# Recognizing a strand, a loop and a helix: a nanobody on a single-stranded DNA-binding protein

Target, single-stranded DNA-binding protein from Magnetobacterium (possibly one domain of it): MYNRVTLAGYITHPPDFRLVDDDKSVVTLRLAVNSFEEVLFIDVVAFDKQAESCHKYLDKGSPILVEGRLKESTWEYEGQKKTKVQCIASKVVFLPRSGAKPELEEPF
Starting binder, a nanobody (VHH): DVQLQASGGGSVQAGGSLRLSCVASQNVSSFIYSGWYRQVPGSQRERVALILKRGAEYAGSVEGRFTISRDNAKNSIYLQMNNLKPEDSAVYYCRAHLDNSYWGQGTQVTVSS

Co-folded model of the target and the binder:
Amino acid sequence: MYNRVTLAGYITHPPDFRLVDDDKSVVTLRLAVNSFEEVLFIDVVAFDKQAESCHKYLDKGSPILVEGRLKESTWEYEGQKKTKVQCIASKVVFLPRSGAKPELEEPF
Amino acid sequence: DVQLQASGGGSVQAGGSLRLSCVASQNVSSFIYSGWYRQVPGSQRERVALILKRGAEYAGSVEGRFTISRDNAKNSIYLQMNNLKPEDSAVYYCRAHLDNSYWGQGTQVTVSS
Repeated sequence: MYNRVTLAGYITHPPDFRLVDDDKSVVTLRLAVNSFEEVLFIDVVAFDKQAESCHKYLDKGSPILVEGRLKESTWEYEGQKKTKVQCIASKVVFLPRSGAKPELEEPF
Repeated sequence: DVQLQASGGGSVQAGGSLRLSCVASQNVSSFIYSGWYRQVPGSQRERVALILKRGAEYAGSVEGRFTISRDNAKNSIYLQMNNLKPEDSAVYYCRAHLDNSYWGQGTQVTVSS
């Protein structure tokens, strides 16, 4: 069994950093990945020291490279079960910016 | 290393107010996050309020009554505690997180009925 993904793109929103308990933190990044005629939008989740670094250094439009695995996440909202696929980051690399920061919008 | 000096505790009657202060040895704006925690003897330390890049967060039990703030010029983090209740009685600790977490010494808050 094997579950690995490598993605490079730009985050579309400021990092959503949360302190889960005294010793654990999580960040969620919304990543836009351009490929030919399409854009993939996917949440990237990082933990602890990586979450702190993302929180400190990244902003809307920041380019990153992510190595990780895909995970289906499930939760309830107003009594309904919701699911989505997220990338659980093992490594987040902050990429050098180009001269212009793209404006990225999710089609939803 | 970050050194934190907490103060402002004391005794008040229910409904009263106190303001806790935490003076840091370096710029409070440099912290990844900072906040206030409290502990009652025999219980685990619980988070009361937190300052993050995106704003302040509060425990449900204190929301609307407590306000966390910071003053960069004085290198200080404050907890304004209004409408105090006996269940708010605890030792309060400030926390600053940079490369590691640093804790102030506790300051006792006692709220009598």

Residues are numbered sequentially along each chain shown, so the nanobody numbers follow no antibody scheme. Proteins of the target's family coat exposed single-stranded DNA.

The site has three parts. A target strand offers F17, R18 and L19, with acidic D22 and D23 nearby. Loops supply P14, P15, L58 and D59, and a helix presents K49, E52, H55 and K56. In the starting design, CDR1 residues I32 and Y33 meet the helix and strand, CDR2 runs along the strand, and CDR3 reaches E52 and K49.

Every structure here is predicted, and each verdict of better or weaker binding is computed from those models, not measured; whether any design really binds is unknown. Each trial alters the current lead, which is replaced only when the variant is predicted to bind better.

## CDR1 and CDR3 across strand and helix

Trial 1 combines Y33K and H97A. In the binder, Y33 packs against target residues F17 and L19, while H97 hydrogen-bonds to E52 and packs on it. The pair is predicted to impair binding severely, and neither new side chain is placed with confidence. Lysine probably suits the greasy F17–L19 surface poorly, and alanine cannot replace histidine's side-chain hydrogen bond, but the two effects are not separated.

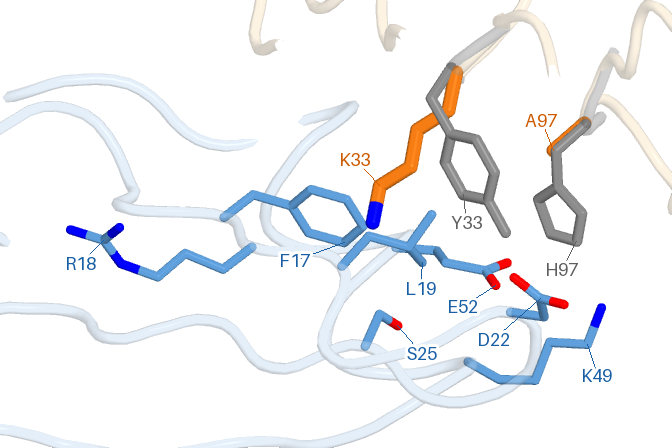
Y33K and H97A near target residues F17, L19 and E52, with old side chains gray, new ones orange and the target blue. Throughout, dashed lines are the polar contacts of just the one model drawn; the text goes by what most predictions agree on, which may be fewer bonds.

## CDR2 along the strand

Trial 2 makes two substitutions in CDR2, L50M and L52H. L50 packs on L19 and L52 on F17. The modelled interface improves, and this variant becomes the current lead. M50 stays on L19, while H52 packs on both F17 and H55 and hydrogen-bonds to the backbone of F17. Nearby, K53 gains a hydrogen bond to the backbone of K56, and R54 reaches P15. Histidine's ability to pack and hydrogen-bond at once may help, though the pair shares the credit.

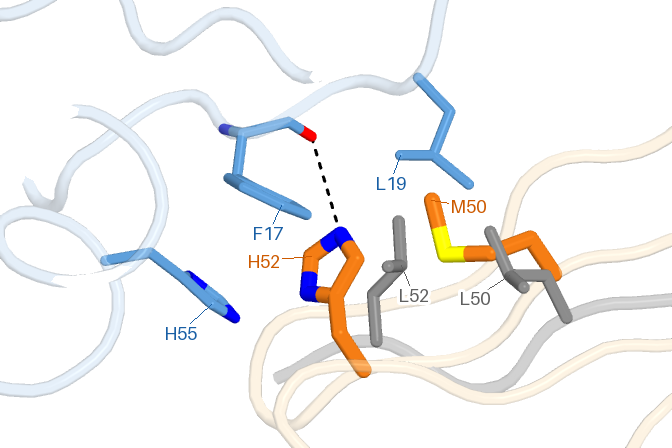
L50M and L52H beside target residues F17, L19 and H55.

## Position 32 beside the helix

In trial 3 the substitutions are I32R and R95K. I32 packs on E52 and K56 of the target helix; R95 forms a salt bridge with D23. Binding is predicted to suffer badly, and the lead stands. Neither replacement has a reliable modelled position. Arginine at 32 might attract E52 but would also bring positive charge near K56, a possible drawback that this paired trial cannot isolate.

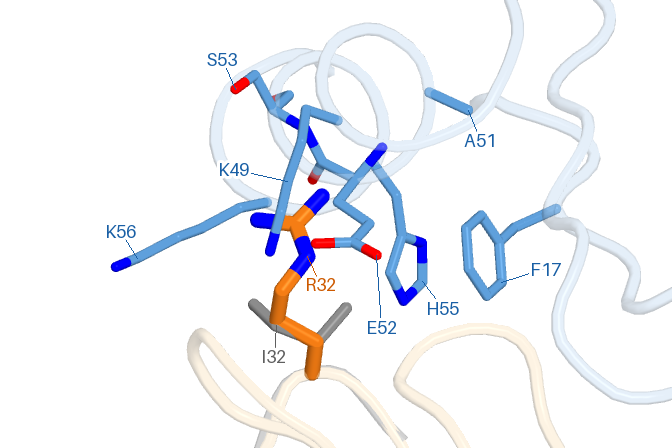
I32R placed on the earlier pose, near target residues E52, H55 and K56.

Trial 4 tests position 32 alone with I32Q, again replacing the isoleucine that rests on E52 and K56. The modelled interface deteriorates greatly, so the lead is kept. Q32 has no dependable placement; a likely reason is that a polar amide gives up isoleucine's hydrophobic packing.

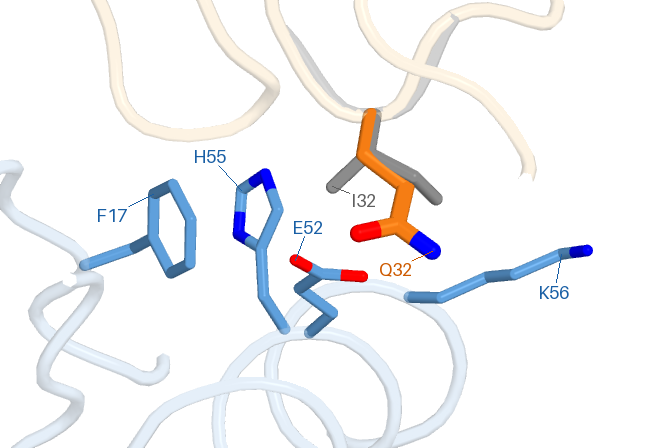
I32Q placed on the earlier pose, near target residues E52 and K56.

## The charged end of CDR2 and its neighbor, position 52

Trial 5 pairs R54G with E57D. R54 packs on P14 and P15, hydrogen-bonds to the backbone of L58 and forms a salt bridge with D59. E57 packs on R18 and hydrogen-bonds to the backbone of L19. A large loss of binding is predicted, leaving the lead in place. G54 merely grazes H55, and D57 holds no steady target contact. H52 gains a hydrogen bond to H55 but loses the one to F17's backbone. Glycine has no side chain to replace arginine's charge and reach, which may account for part of the loss.

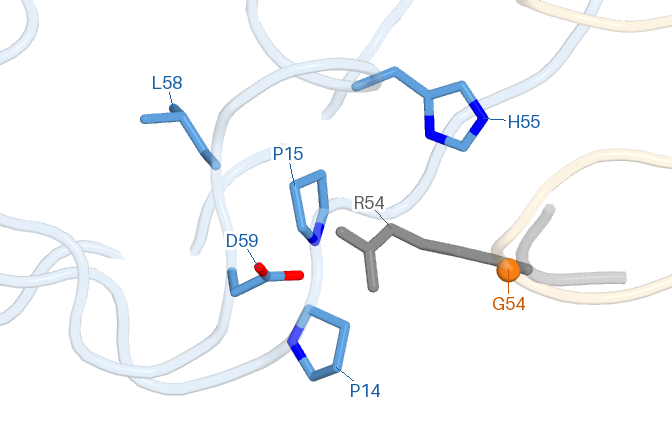
R54G near target residues P14, P15, L58 and D59.

Trial 6 brings together Y33F and H52L. Y33 still lies on F17 and L19, and H52 packs on F17 and H55 while hydrogen-bonding to F17's backbone. The pair is predicted to be far weaker than the current lead, which remains. Neither new residue is confidently positioned. Leucine's side chain cannot form histidine's hydrogen bond, a plausible cause, but this trial alone cannot assign the loss.

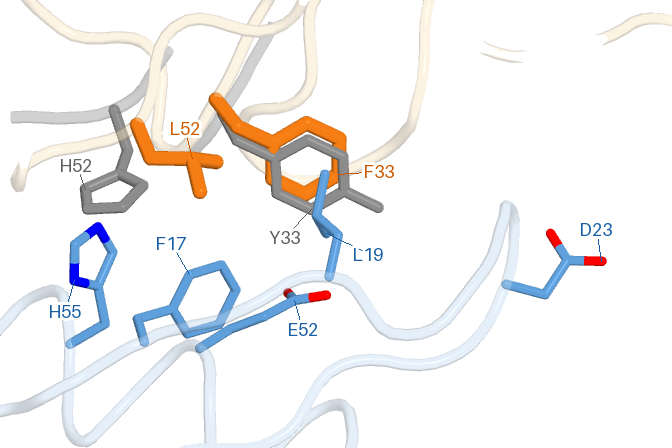
Y33F and H52L near target residues F17, L19 and H55.

Trial 7 makes H52L by itself, testing the same contacts with F17 and H55. Binding is again predicted to weaken greatly, and the lead does not change. L52 only skims those two residues; K53 loses its hydrogen bond to H55's backbone, and R54 its packing on P15. The missing polar contact probably matters, since leucine is otherwise well suited to greasy surroundings.

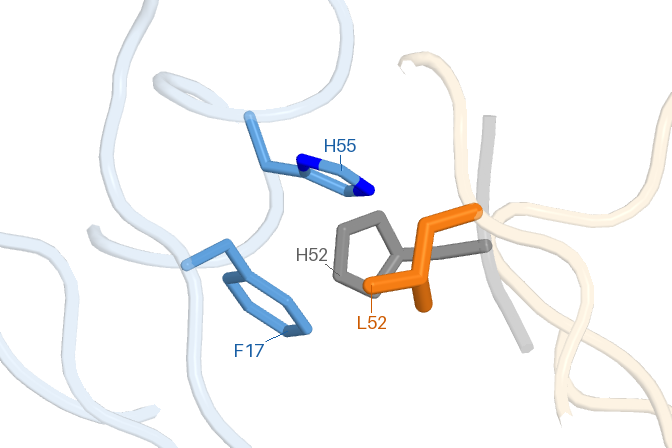
H52L near target residues F17 and H55.

## From the helix to the lower edge of CDR3

Trial 8 joins I32N to M50F. I32 packs on E52 and K56, and M50 lies against L19. The modelled interface deteriorates sharply; the lead is retained. Neither side chain settles into a trustworthy position. Asparagine is smaller and more polar than isoleucine, while phenylalanine is bulkier than methionine, so either could disturb the fit.

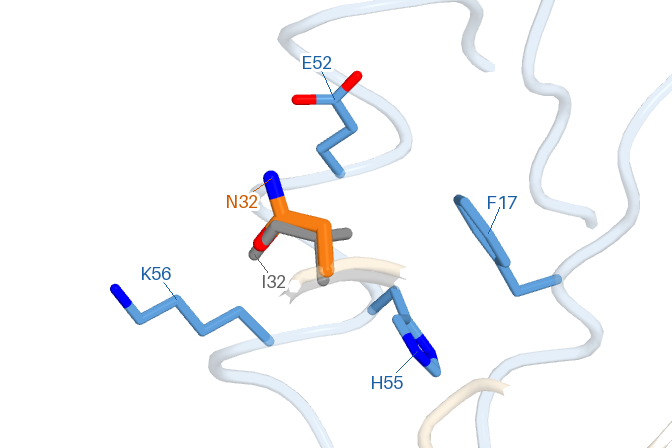
I32N placed on the earlier pose, near target residues E52, H55 and K56.

Trial 9 combines K53R and D99E. K53 packs on H55 and hydrogen-bonds to the backbones of H55 and K56; D99 uses its own backbone to hydrogen-bond to K49. Despite conserving both charges, the pair is predicted to impair binding strongly, and the lead holds. R53 keeps both backbone hydrogen bonds, adds one to L58 and forms a salt bridge with D59, while E99 retains its K49 contact. Elsewhere, I32 loses K56 and E57 loses the backbone of L19. These contacts do not clearly explain so large a drop.

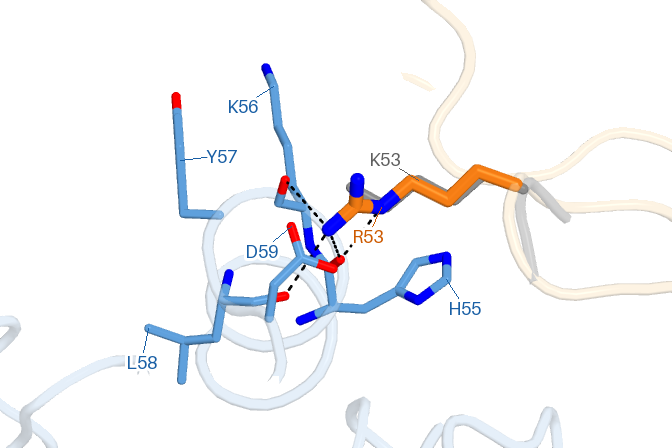
K53R near target residues H55, K56, L58 and D59.

Trial 10 alters adjacent CDR3 residues with L98Y and D99N. L98 makes only slight contact with K49 and E52, whereas D99 hydrogen-bonds to K49 through its backbone. Predicted binding falls steeply, so the lead carries on. Both new residues lack a confident placement. Losing aspartate's negative charge near a lysine may hurt, although the larger tyrosine could also contribute.

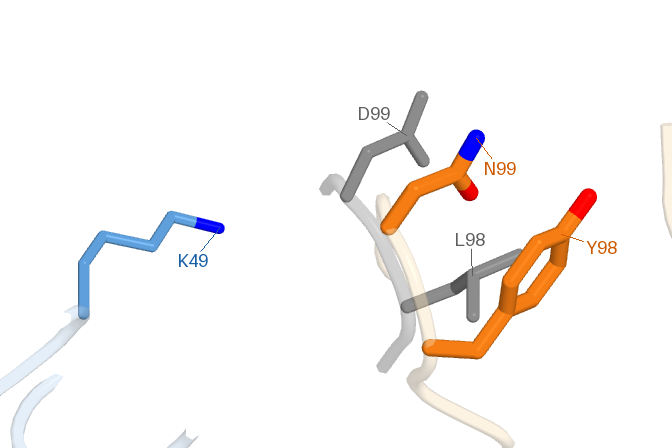
L98Y and D99N near target residue K49.

## CDR2 against H55 and the proline loop

Trial 11 is the single substitution H52N, at the position that packs on F17 and H55 and hydrogen-bonds to F17's backbone. The result is a severe predicted loss, and H52 stays in the lead. N52 has no reliable pose. Asparagine can hydrogen-bond, but it is smaller and lacks histidine's aromatic ring, so polarity alone may not be enough here.

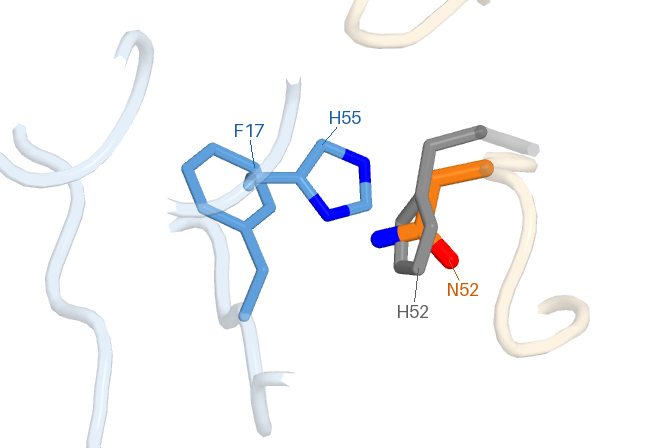
H52N near target residues F17 and H55.

Trial 12 shortens two side chains through I32A and R54S. I32 covers E52 and K56; R54 spans P14 and P15, the backbone of L58 and the charge of D59. The variant is predicted to bind much less well, and it is not carried forward. Neither replacement is placed confidently. Lost bulk at 32 and lost charge at 54 are both plausible causes.

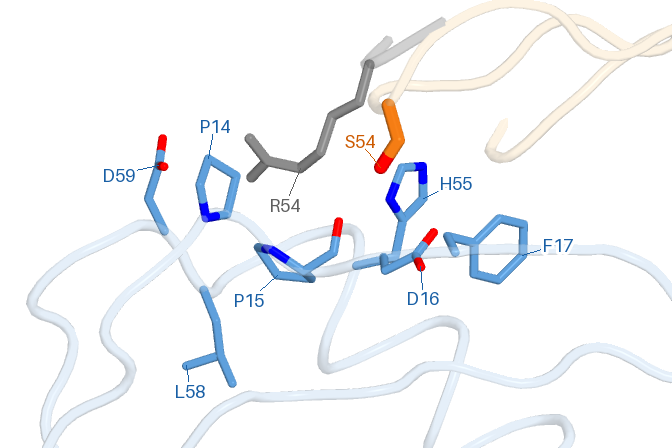
R54S placed on the earlier pose, near target residues P14, P15, L58 and D59.

Trial 13 couples R54K with R95L. R54 has the loop contacts just described, and R95 forms a salt bridge with D23. Once more the modelled interface is much poorer, and the lead persists. No confident position emerges for either residue. Lysine keeps the positive charge at 54, but leucine removes it at 95, where D23 would favor it; the pair leaves their shares unresolved.

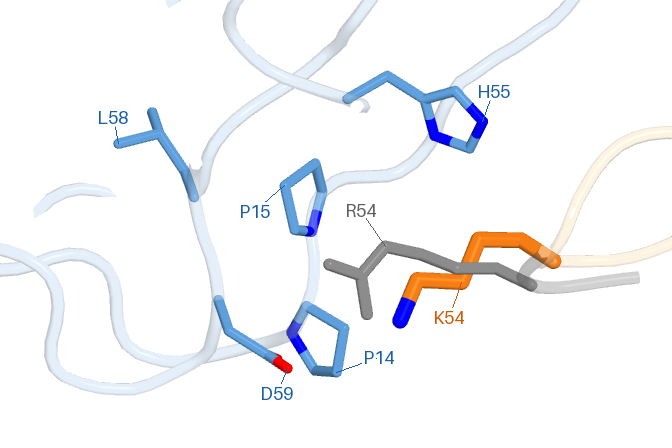
R54K near target residues P14, P15, L58 and D59.

Trial 14 puts M50L alongside K53S. M50 packs on L19, and K53 reaches H55 and the backbones of H55 and K56. Binding is predicted to drop by a large margin, with no change of lead. Both replacements are uncertainly placed. Serine is much shorter than lysine and uncharged, which may cost it that reach.

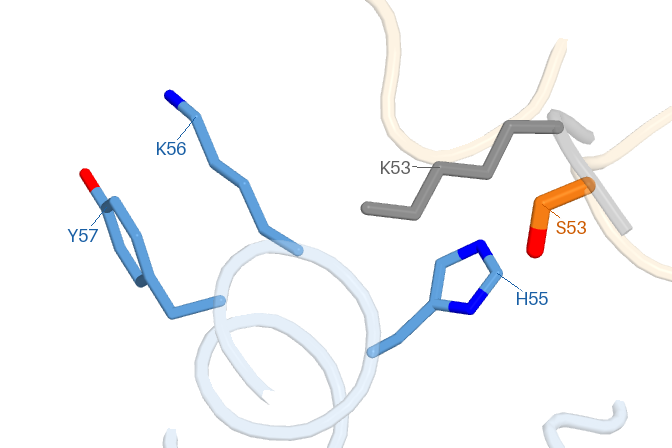
K53S near target residues H55 and K56.

Trial 15 examines K53I alone, at the same contacts with H55 and K56. This too is predicted to impair binding heavily, so lysine remains. I53 has no dependable pose, and its hydrocarbon side chain cannot make lysine's hydrogen bonds to the target backbone, a probable reason for the loss.

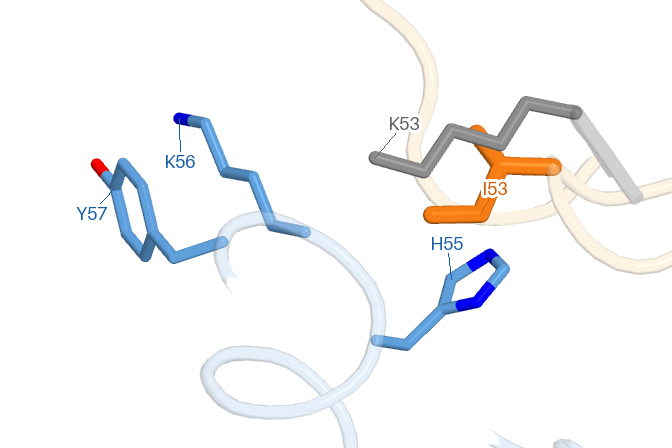
K53I placed on the earlier pose, near target residues H55 and K56.

## Position 33 and its CDR3 neighbors

Trial 16 isolates Y33F, at the ring that packs on F17 and L19. It is predicted to improve binding and becomes the current lead. F33 packs on the same two residues. Tyrosine's hydroxyl has no recorded target partner, so removing it may ease burial against a greasy surface. The result also suggests that Y33F was not the source of the loss in trial 6.

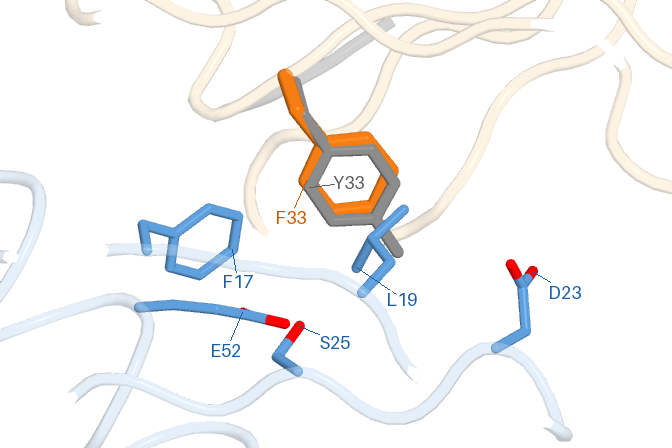
Y33F near target residues F17 and L19.

Trial 17 pairs the reversal F33Y with H97D. F33 packs on F17 and L19; H97 hydrogen-bonds to E52 and packs on it. The modelled interface worsens dramatically, and F33 and H97 are both kept. Neither new residue is confidently placed. Aspartate would set a negative charge near that of E52, a likely source of repulsion, though the reversal also contributes to the comparison.

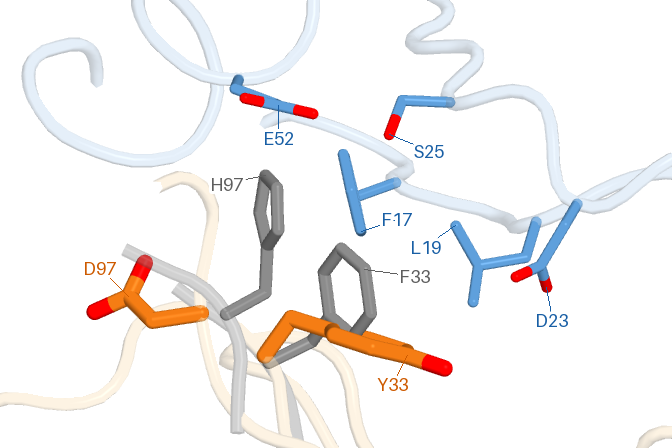
F33Y and H97D placed on the earlier pose, near target residues F17, L19 and E52.

Trial 18 introduces I32L and D99R. I32 now rests on E52, and D99 keeps its backbone hydrogen bond to K49. A marked predicted weakening follows, and the lead survives. Both positions become uncertain. Arginine near K49 brings like charges together, a plausible problem; the effect of leucine cannot be judged separately.

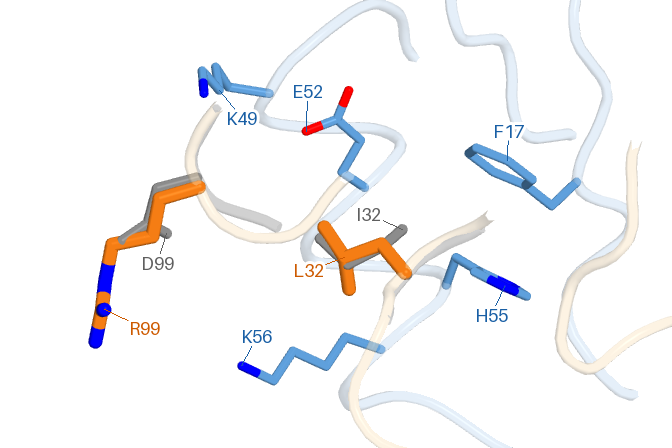
I32L and D99R placed on the earlier pose, near target residues K49 and E52.

Trial 19 changes H52I and H97Y together. H52 packs on F17 and H55 and hydrogen-bonds to F17's backbone, while H97 engages E52. The pair is predicted to bind far less well than the lead. Neither side chain has a confident pose. Isoleucine cannot supply histidine's side-chain hydrogen bond, which may explain part of the loss.

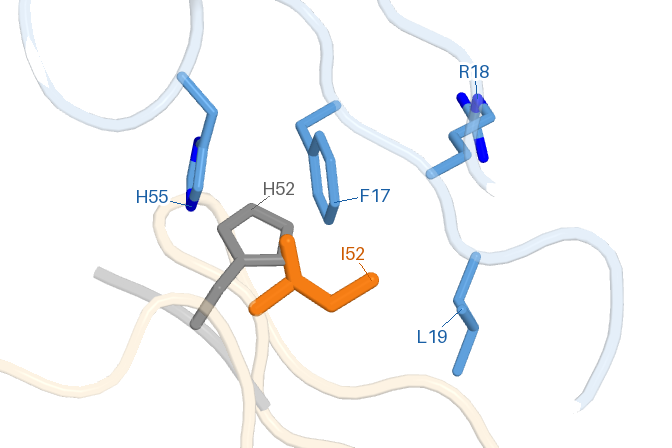
H52I near target residues F17 and H55.

## The whole interface

The best design overall is the lead from trial 16, which carries L50M, L52H and Y33F. Its binding is predicted to be far better than that of the starting design, with moderate confidence in the modelled interface.

Final binder: DVQLQASGGGSVQAGGSLRLSCVASQNVSSFIFSGWYRQVPGSQRERVAMIHKRGAEYAGSVEGRFTISRDNAKNSIYLQMNNLKPEDSAVYYCRAHLDNSYWGQGTQVTVSS

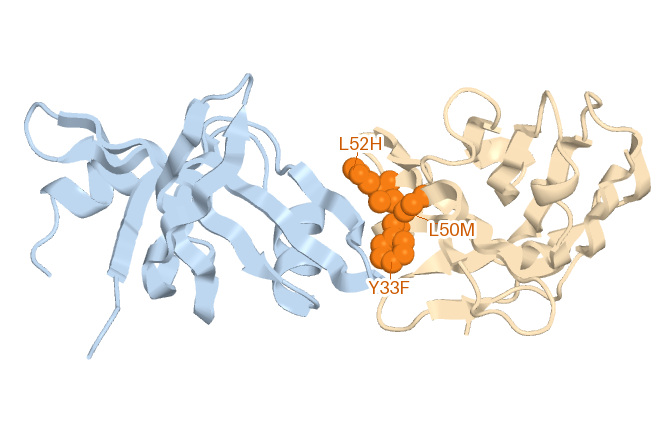
The whole complex, with the target pale blue, the binder pale orange and the side chains changed from the start shown as orange spheres.

## What this target wants from a binder

The predictions favor a greasy aromatic side chain at 33, over F17 and L19, with phenylalanine preferred to tyrosine. At 52 they favor histidine, which both packs and hydrogen-bonds: leucine and asparagine each fail to match it alone, and isoleucine does no better in a pair. Methionine at 50 suits L19 in the best design, but its own contribution is never isolated.

Beside the helix, isoleucine at 32 is the safest choice. Glutamine is unfavorable alone, while arginine, asparagine, alanine and leucine appear only in losing pairs. Lysine at 53 reaches the backbones of H55 and K56; isoleucine is a poor substitute, and the verdicts on serine and arginine are clouded by their partners.

Paired trials also favor keeping R54 by the prolines and D59, E57 by R18, R95 by D23, H97 by E52 and D99 by K49, though none of these is tested alone. The broad advice is to match the target's charges, keep side chains that reach its backbone, and avoid placing charge on the F17–L19 surface or like charges beside E52 and K49. Added contacts are no guarantee, as trial 9 shows: a variant can gain a salt bridge and still be predicted to bind less well.